Nanobody swaps against a Sphingobium OmpA-like domain

A phenylalanine in a loop of the target, an OmpA-like domain-containing protein from Sphingobium, sits among side chains from a nanobody's framework and all three of its binding loops (CDRs). All structures and binding effects here are inferred by computation, not observed.

Target sequence: MRSTGKILSVACALLALGLPSQANSFECFTGPFIIAFDSDIAYVDEEARNILDRVSRLAANCGYGRTVIEGHADTRENPALGRRRAKVVRAYLSAHGIPEDDIDIKARGASRQRLATGANVAERQNRRVEISFHPIFAPLPAKARAKPQP

Starting nanobody: QLQLQESGPGLVKPSETLSLTCTVSGGSISSSNNAWGWIRQPPGKGLEWIGHIFASGRTPYNPSLENRVTISVDTSKNQFSLKLSSVTAADTAVYYCARASFSPGRRRPTIVRGQGTLVTVSS

This is the structural model for those sequences.
């Protein structure tokens, strides 16, 4: 995009109207972003890519500290799909500008339902990945952050 | 200029609840571009993250403390608070409140931290 100074000059003149608040025109949303999956699927489809591209753009524009990816399954499918979904989303985000060292994965299986169901129930709202951005107030040593959580 | 000031009792008895307040001046706690956090440093040890709260109300906690910790906001007083229940001597530490600020074009959030307040858990 070639910037034309005339359009930017009009924007600067609007800032001179006592409204230079970039805080009013921009919000660094921290999530959660939710990506749903079909049964037994961990592949990133086009709907998921549209959401993940928005996540990547926010991460590029807002200096977040940590990216937390929580993977979930419904009660009908293999609960290990939660971790597989989270790993696939991590791979996508790391290929699109979020360093892997800044990403934490939490695998929840079917234990953290978005919509409560009984056993052996397919539910798209539960087949999901949730992504959120978190600051680092007290950074841990890099070795400790690499330790996986069960 | 943003300032954060911790306040609360410096001495707490075991099994009681530690309660601290952070008063924010020079900025609004309601701004959507911030997270408000509590950290602590036990004597001779490193900093430990306790938890933080976003403008949305989401409140992630350190898993090792999450069953004992509550962080809340009072927007009318421009304050946020920490309650840590059932304290022991292991909870003796310098406690800091902090703000993380998310801004376009930065690689990391900007952290502003209070001066800290020592809380001793002792009979």

Numbering runs sequentially along each chain, without an antibody scheme. Every swap is in the nanobody, and each design is built on and compared with the running best.

1. What does S32->R/G37->E/P109->G do? In CDR1, S32 grazes target E27 and G37 grazes target F137, while P109 in CDR3 rests on target Y64 and P135. Result: A large predicted loss, with no reliable placement on the target. A charge near F137 or a looser CDR3 could be responsible, but the swaps cannot be separated.

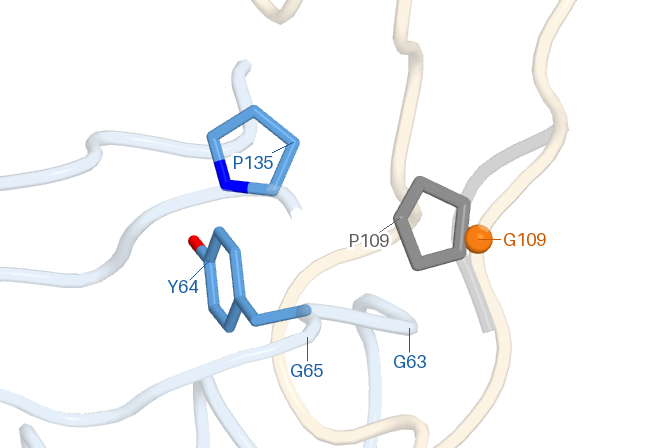
P109->G, overlaid on the earlier pose near target Y64 and P135, with the old residue gray, the new orange and the target blue. In every panel, a dashed line is a polar contact in that particular model; the text goes by what most predictions agree on, which may be fewer bonds.

2. How does P109->S fare alone, replacing the ring against target Y64 and P135? Result: It is predicted to impair binding severely, and no dependable complex emerges. Proline probably supplies nonpolar contact and loop stiffness that neither serine nor glycine offers.

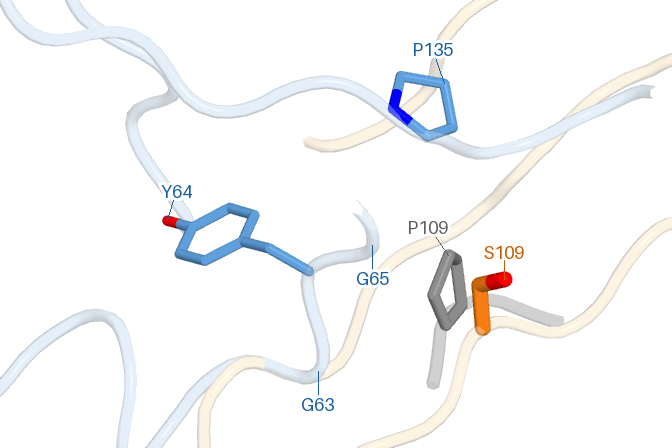
P109->S, overlaid on the earlier pose near target Y64 and P135.

3. What follows from S32->N/A35->V/P104->E? S32 brushes target E27, A35 meets target P135 and F137, and P104 lies against target F26 and C28. Result: The predicted loss is large, and the binding geometry is uncertain. Valine may crowd its site, or glutamate may suit its nonpolar neighbors poorly.

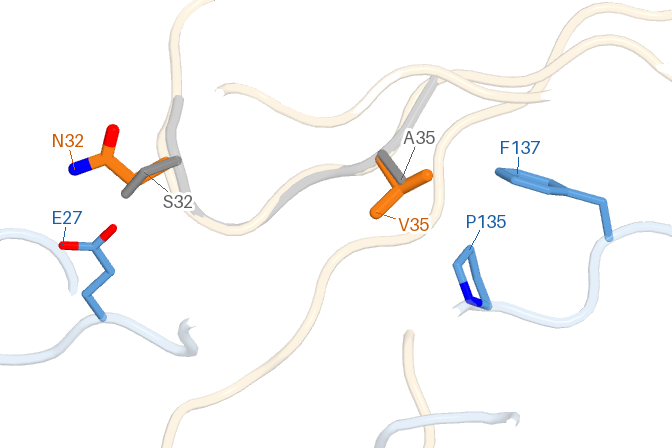
A35->V and S32->N, overlaid on the earlier pose with target E27, P135 and F137.

4. Does T59->P matter, at a CDR2 position without lasting target contact? Result: It brings a large predicted loss and no convincing pose. Contacts do not explain this, though proline could restrict the loop's shape.

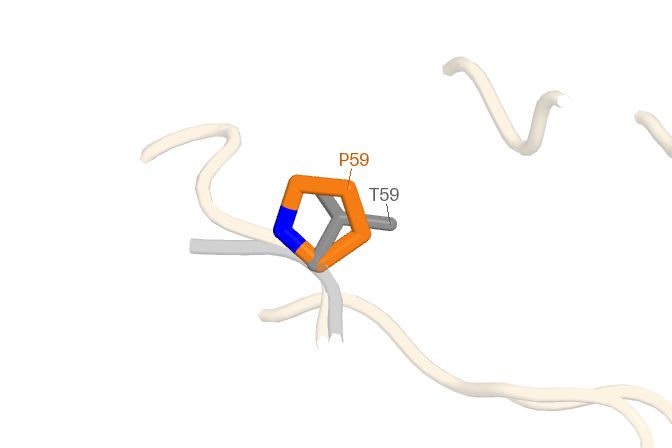
T59->P, overlaid on the earlier pose, with no target residue close enough to draw.

5. What about P60->N, where the CDR2 proline leans on target H134? Result: Binding is predicted to suffer greatly, and the nanobody cannot be placed reliably. Small, polar asparagine may be a poor substitute for a ring against the histidine.

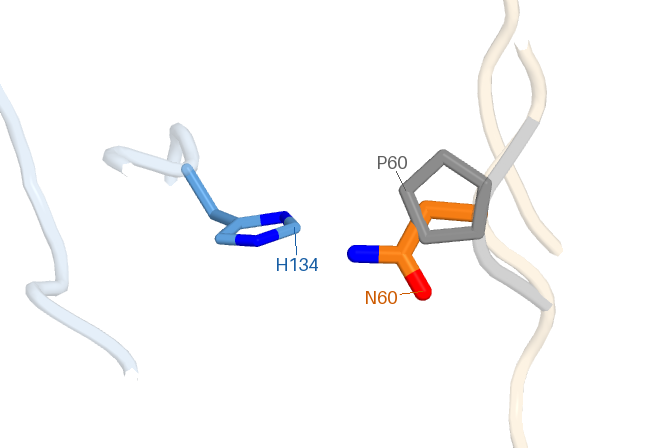
P60->N, overlaid on the earlier pose beside target H134.

6. What does N34->S/R58->I/P60->Y change? N34 has no stable contact, R58 touches target P32, and P60 touches target H134. Result: A predicted gain makes this the running best. Y60 contacts target V68, K106 and H134 and hydrogen-bonds to D104. I58 still touches target P32, S34 makes no stable contact, and nanobody F54 leaves target P135. Tyrosine's reach is a plausible cause, although it is not isolated here.

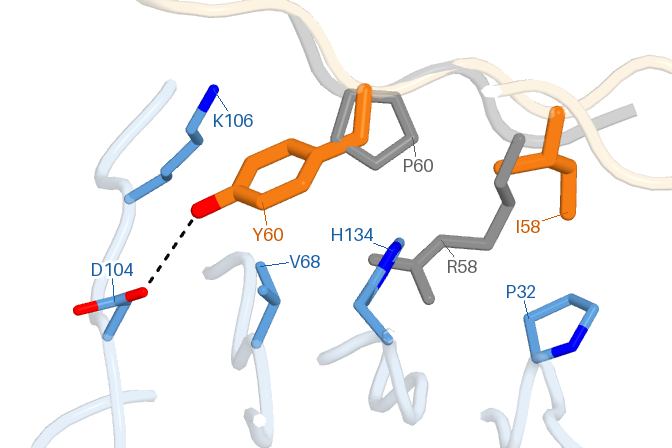
P60->Y and R58->I, with the old binder overlaid on the new pose, near target P32, V68, D104, K106 and H134.

7. Does S56->T make a difference, given that this CDR2 serine has no persistent target contact? Result: Predicted binding is essentially unchanged, and the swap is not kept. Threonine finds no partner either, so its extra methyl probably adds little.

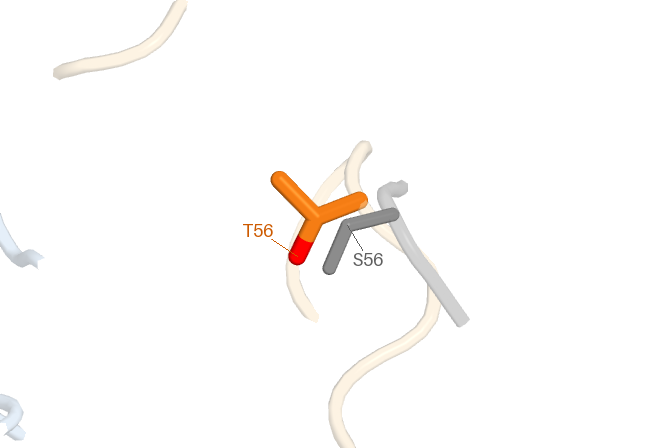
S56->T, with no target residue close enough to draw.

8. How does T59->P fare on the present running best, where T59 still lacks a target partner? Result: This time it is predicted to improve binding and is carried forward. P59 makes no lasting contact and I58 leaves target P32, so contacts do not explain the gain. Unlike in design 4, its neighbors are isoleucine and tyrosine, instead of arginine and another proline, so the backbone constraint may suit this loop better.

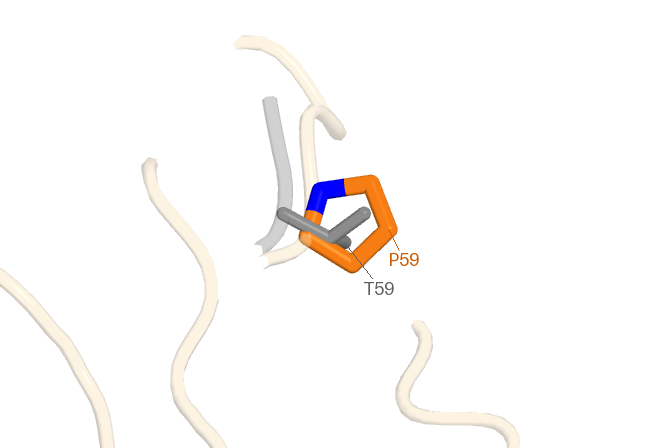
T59->P, with no target residue within drawing range.

9. What comes of F54->Y/P59->T/S103->G? F54 lies against target T30 and H134, P59 has no partner, and S103 skims target C28, N61 and C62. Result: There is little predicted change, so the running best stands. Y54 hydrogen-bonds to target H134 and the F133 backbone, and G103 forms a backbone hydrogen bond with target C62. Packing also shifts elsewhere. The new bonds may merely offset the removal of P59.

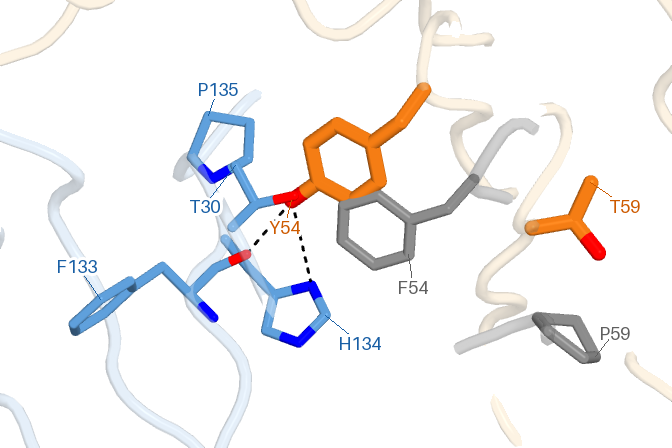
F54->Y and P59->T, with target T30, F133, H134 and P135.

10. How does CDR3 respond to F102->Y/P104->L/G105->A? F102 contacts target T30, Y64 and P135, P104 meets target C28, and G105 shares a backbone hydrogen bond with target N61. Result: The swaps are predicted to impair binding greatly. Y102 and L104 touch additional residues, but A105 loses the bond to target N61. The loop may need a backbone shape that glycine adopts most easily, though any of the swaps could contribute.

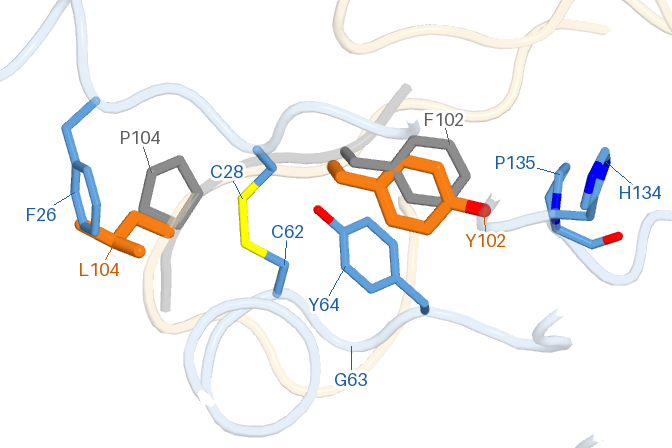
F102->Y and P104->L, with target residues including F26, C28, Y64 and P135.

11. What is the effect of H52->Y/A100->G? Both old residues touch target P135 and F137, and H52 also contacts and hydrogen-bonds to target H134. Result: The pair gives a predicted gain and joins the running best. Y52 keeps the H134 bond and F137 contact, while G100 only grazes the target. Y60 gains a hydrogen bond to target E70, N33 reaches target C28, F102 reaches target G63, and W49 leaves target F137. A larger ring combined with a lost methyl may let the nanobody settle differently.

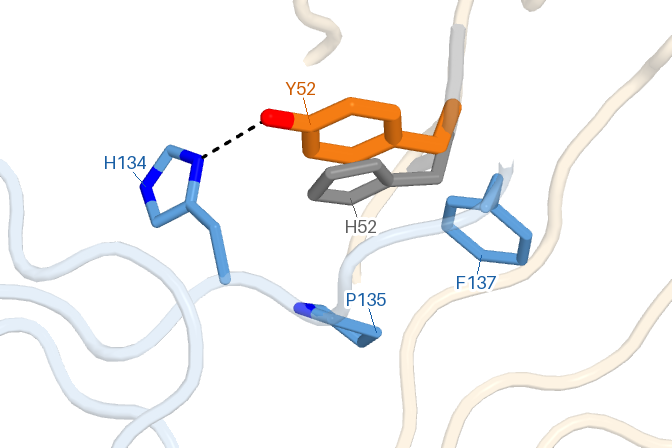
H52->Y beside target H134, P135 and F137.

12. What happens with A35->R/R99->S/P109->G? A35 sits against target P135 and F137, R99 brushes target F137, and P109 now rests on target G65 and P135. Result: A large predicted loss leaves no trustworthy pose. Arginine may be too bulky and charged for this nonpolar spot, and replacing P109 was already costly in design 2.

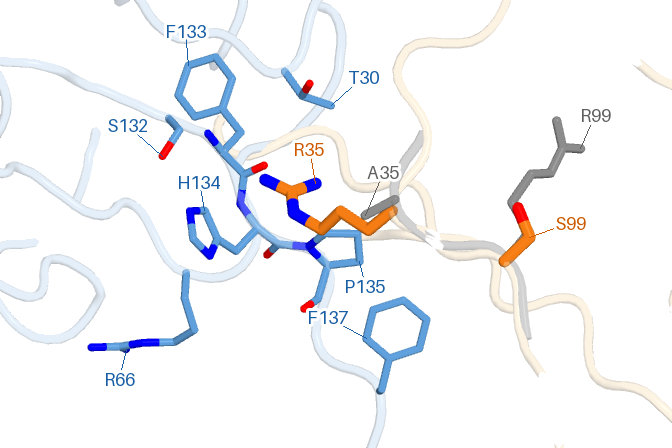
A35->R and R99->S, overlaid on the earlier pose near target residues including P135 and F137.

13. What does S103->F/G105->S/R106->K do? S103 lightly touches target C28, N61 and C62, while G105 and R106 form backbone hydrogen bonds with target N61 and G63, respectively. Result: Predicted binding falls sharply, and no reliable complex forms. Lysine preserves the charge, so added bulk at 103 or lost glycine flexibility seems the likelier cause.

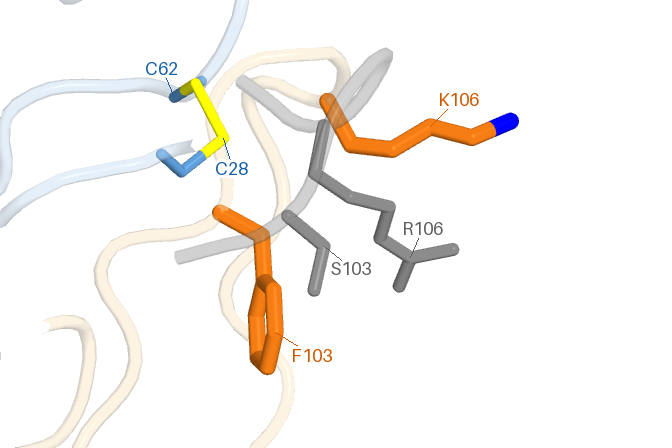
S103->F and R106->K, overlaid on the earlier pose near target C28 and C62.

14. How does S34->N/Y52->H/Y60->P compare? S34 grazes target T30, Y52 bonds to target H134 and touches F137, and Y60 bonds to target E70 and touches H134. Result: The predicted loss is large. H52 retains the tyrosine's contacts, but P60 cannot bond to target E70. Nanobody S32 also loses its packing against target F29 and its hydrogen bonds to T30, suggesting that the effect spreads along the interface.

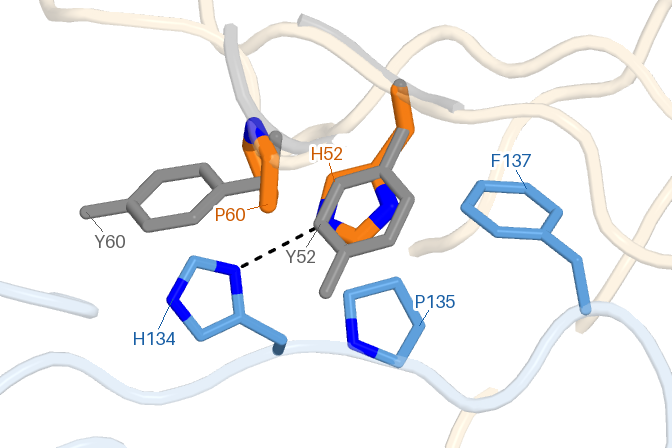
Y52->H and Y60->P, with the old binder overlaid on the new pose, near target H134, P135 and F137.

15. What about P104->K, where proline lies against target F26 and C28? Result: It is predicted to impair binding. K104 still touches F26 but no longer C28. A compact ring probably fits this nonpolar patch better than a flexible, charged chain.

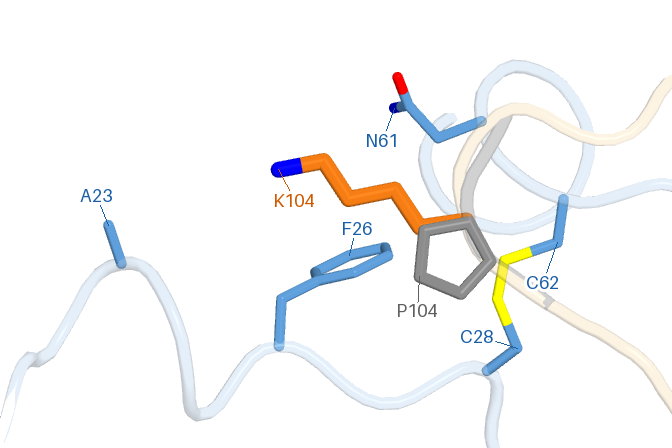
P104->K near target residues including F26 and C28.

16. What does A98->D do where alanine meets target F137? Result: This single swap brings a large predicted loss, with no credible pose. Burying a carboxylate against a phenyl ring would likely strip away its water without offering a polar partner.

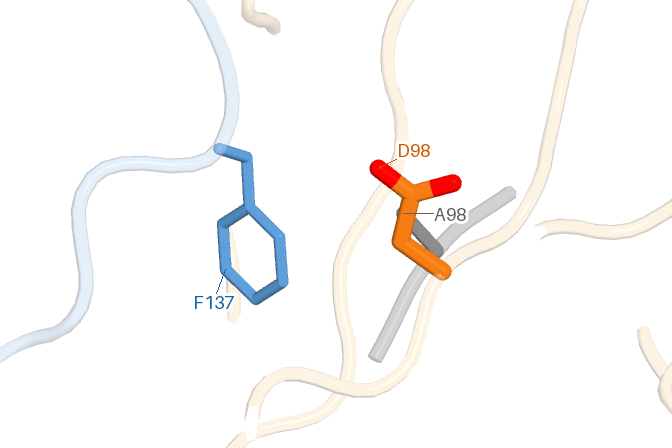
A98->D beside target F137.

17. What follows from Y52->H/Y60->P/G100->A? Y52 engages target H134 and F137, Y60 engages target E70 and H134, and G100 skims target P135 and F137. Result: Together they are predicted to impair binding severely. H52 and A100 regain packing against target P135, but the bond to target E70 disappears, as does S32's hold on target F29 and T30. The resemblance to design 14 implicates the tyrosines without separating their roles.

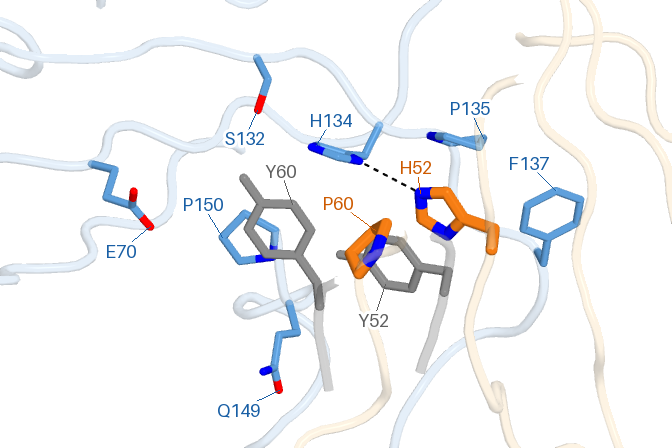
Y52->H and Y60->P, with target residues including E70, H134, P135 and F137.

18. How does A35->K/F102->L/S103->A fare? A35 meets target P135 and F137, F102 nestles among target T30, G63, Y64 and F133 through P135, and S103 brushes target C28, N61 and C62. Result: A large predicted loss, with the nanobody's placement unresolved. Lysine may crowd the nonpolar site, and leucine may cover less surface than phenylalanine.

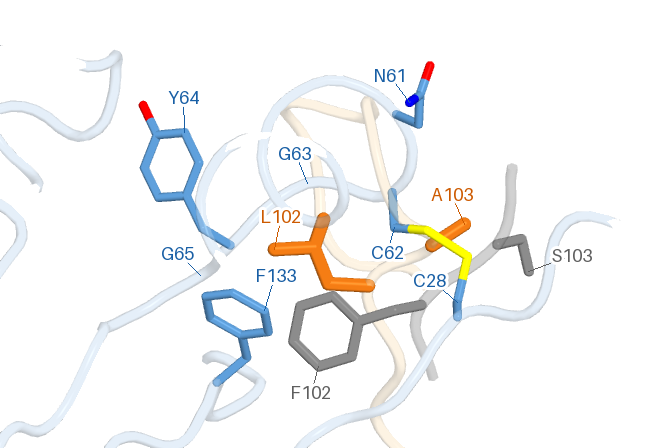
F102->L and S103->A, overlaid on the earlier pose near target C28, N61 through G65, and F133.

The best overall is design 11, which carries N34->S/H52->Y/R58->I/T59->P/P60->Y/A100->G. It shows a large predicted gain over the start, with a confidently modelled interface.

Final nanobody: QLQLQESGPGLVKPSETLSLTCTVSGGSISSSNSAWGWIRQPPGKGLEWIGYIFASGIPYYNPSLENRVTISVDTSKNQFSLKLSSVTAADTAVYYCARGSFSPGRRRPTIVRGQGTLVTVSS

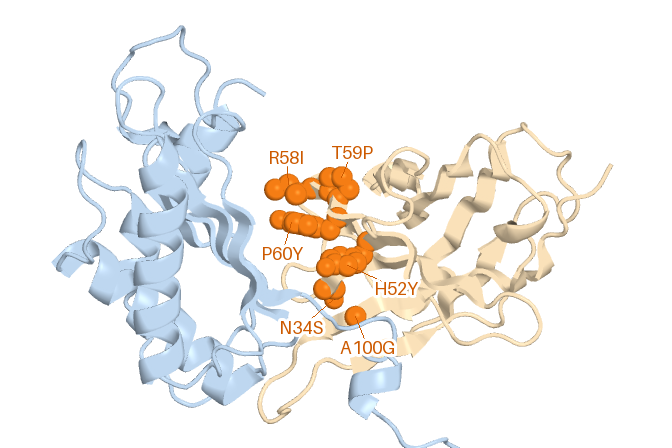
The final complex, with the target pale blue, the nanobody pale orange and side chains that differ from the start as orange spheres.

Against this target, the predictions favor an uncharged cradle for target P135 and F137: small side chains at nanobody positions 35, 98 and 100, with nonpolar I39, P109 and I111 around them. They favor aromatic rings around target H134, supplied by Y52, F54, Y60 and F102, with Y52 hydrogen-bonding to that histidine and Y60 to target E70. Nanobody P104 covers target F26 and C28, while the backbones of S32, G105 and R106 bond to target T30, N61 and G63, respectively. Proline at 59 is favored only in the setting that includes S34, I58 and Y60.

The clearest things to avoid, judging by single swaps, are aspartate at 98, lysine at 104, serine at 109 and asparagine at 60. Combined swaps also argue, less directly, against enlarging A35, replacing G105 or removing both tyrosines at 52 and 60.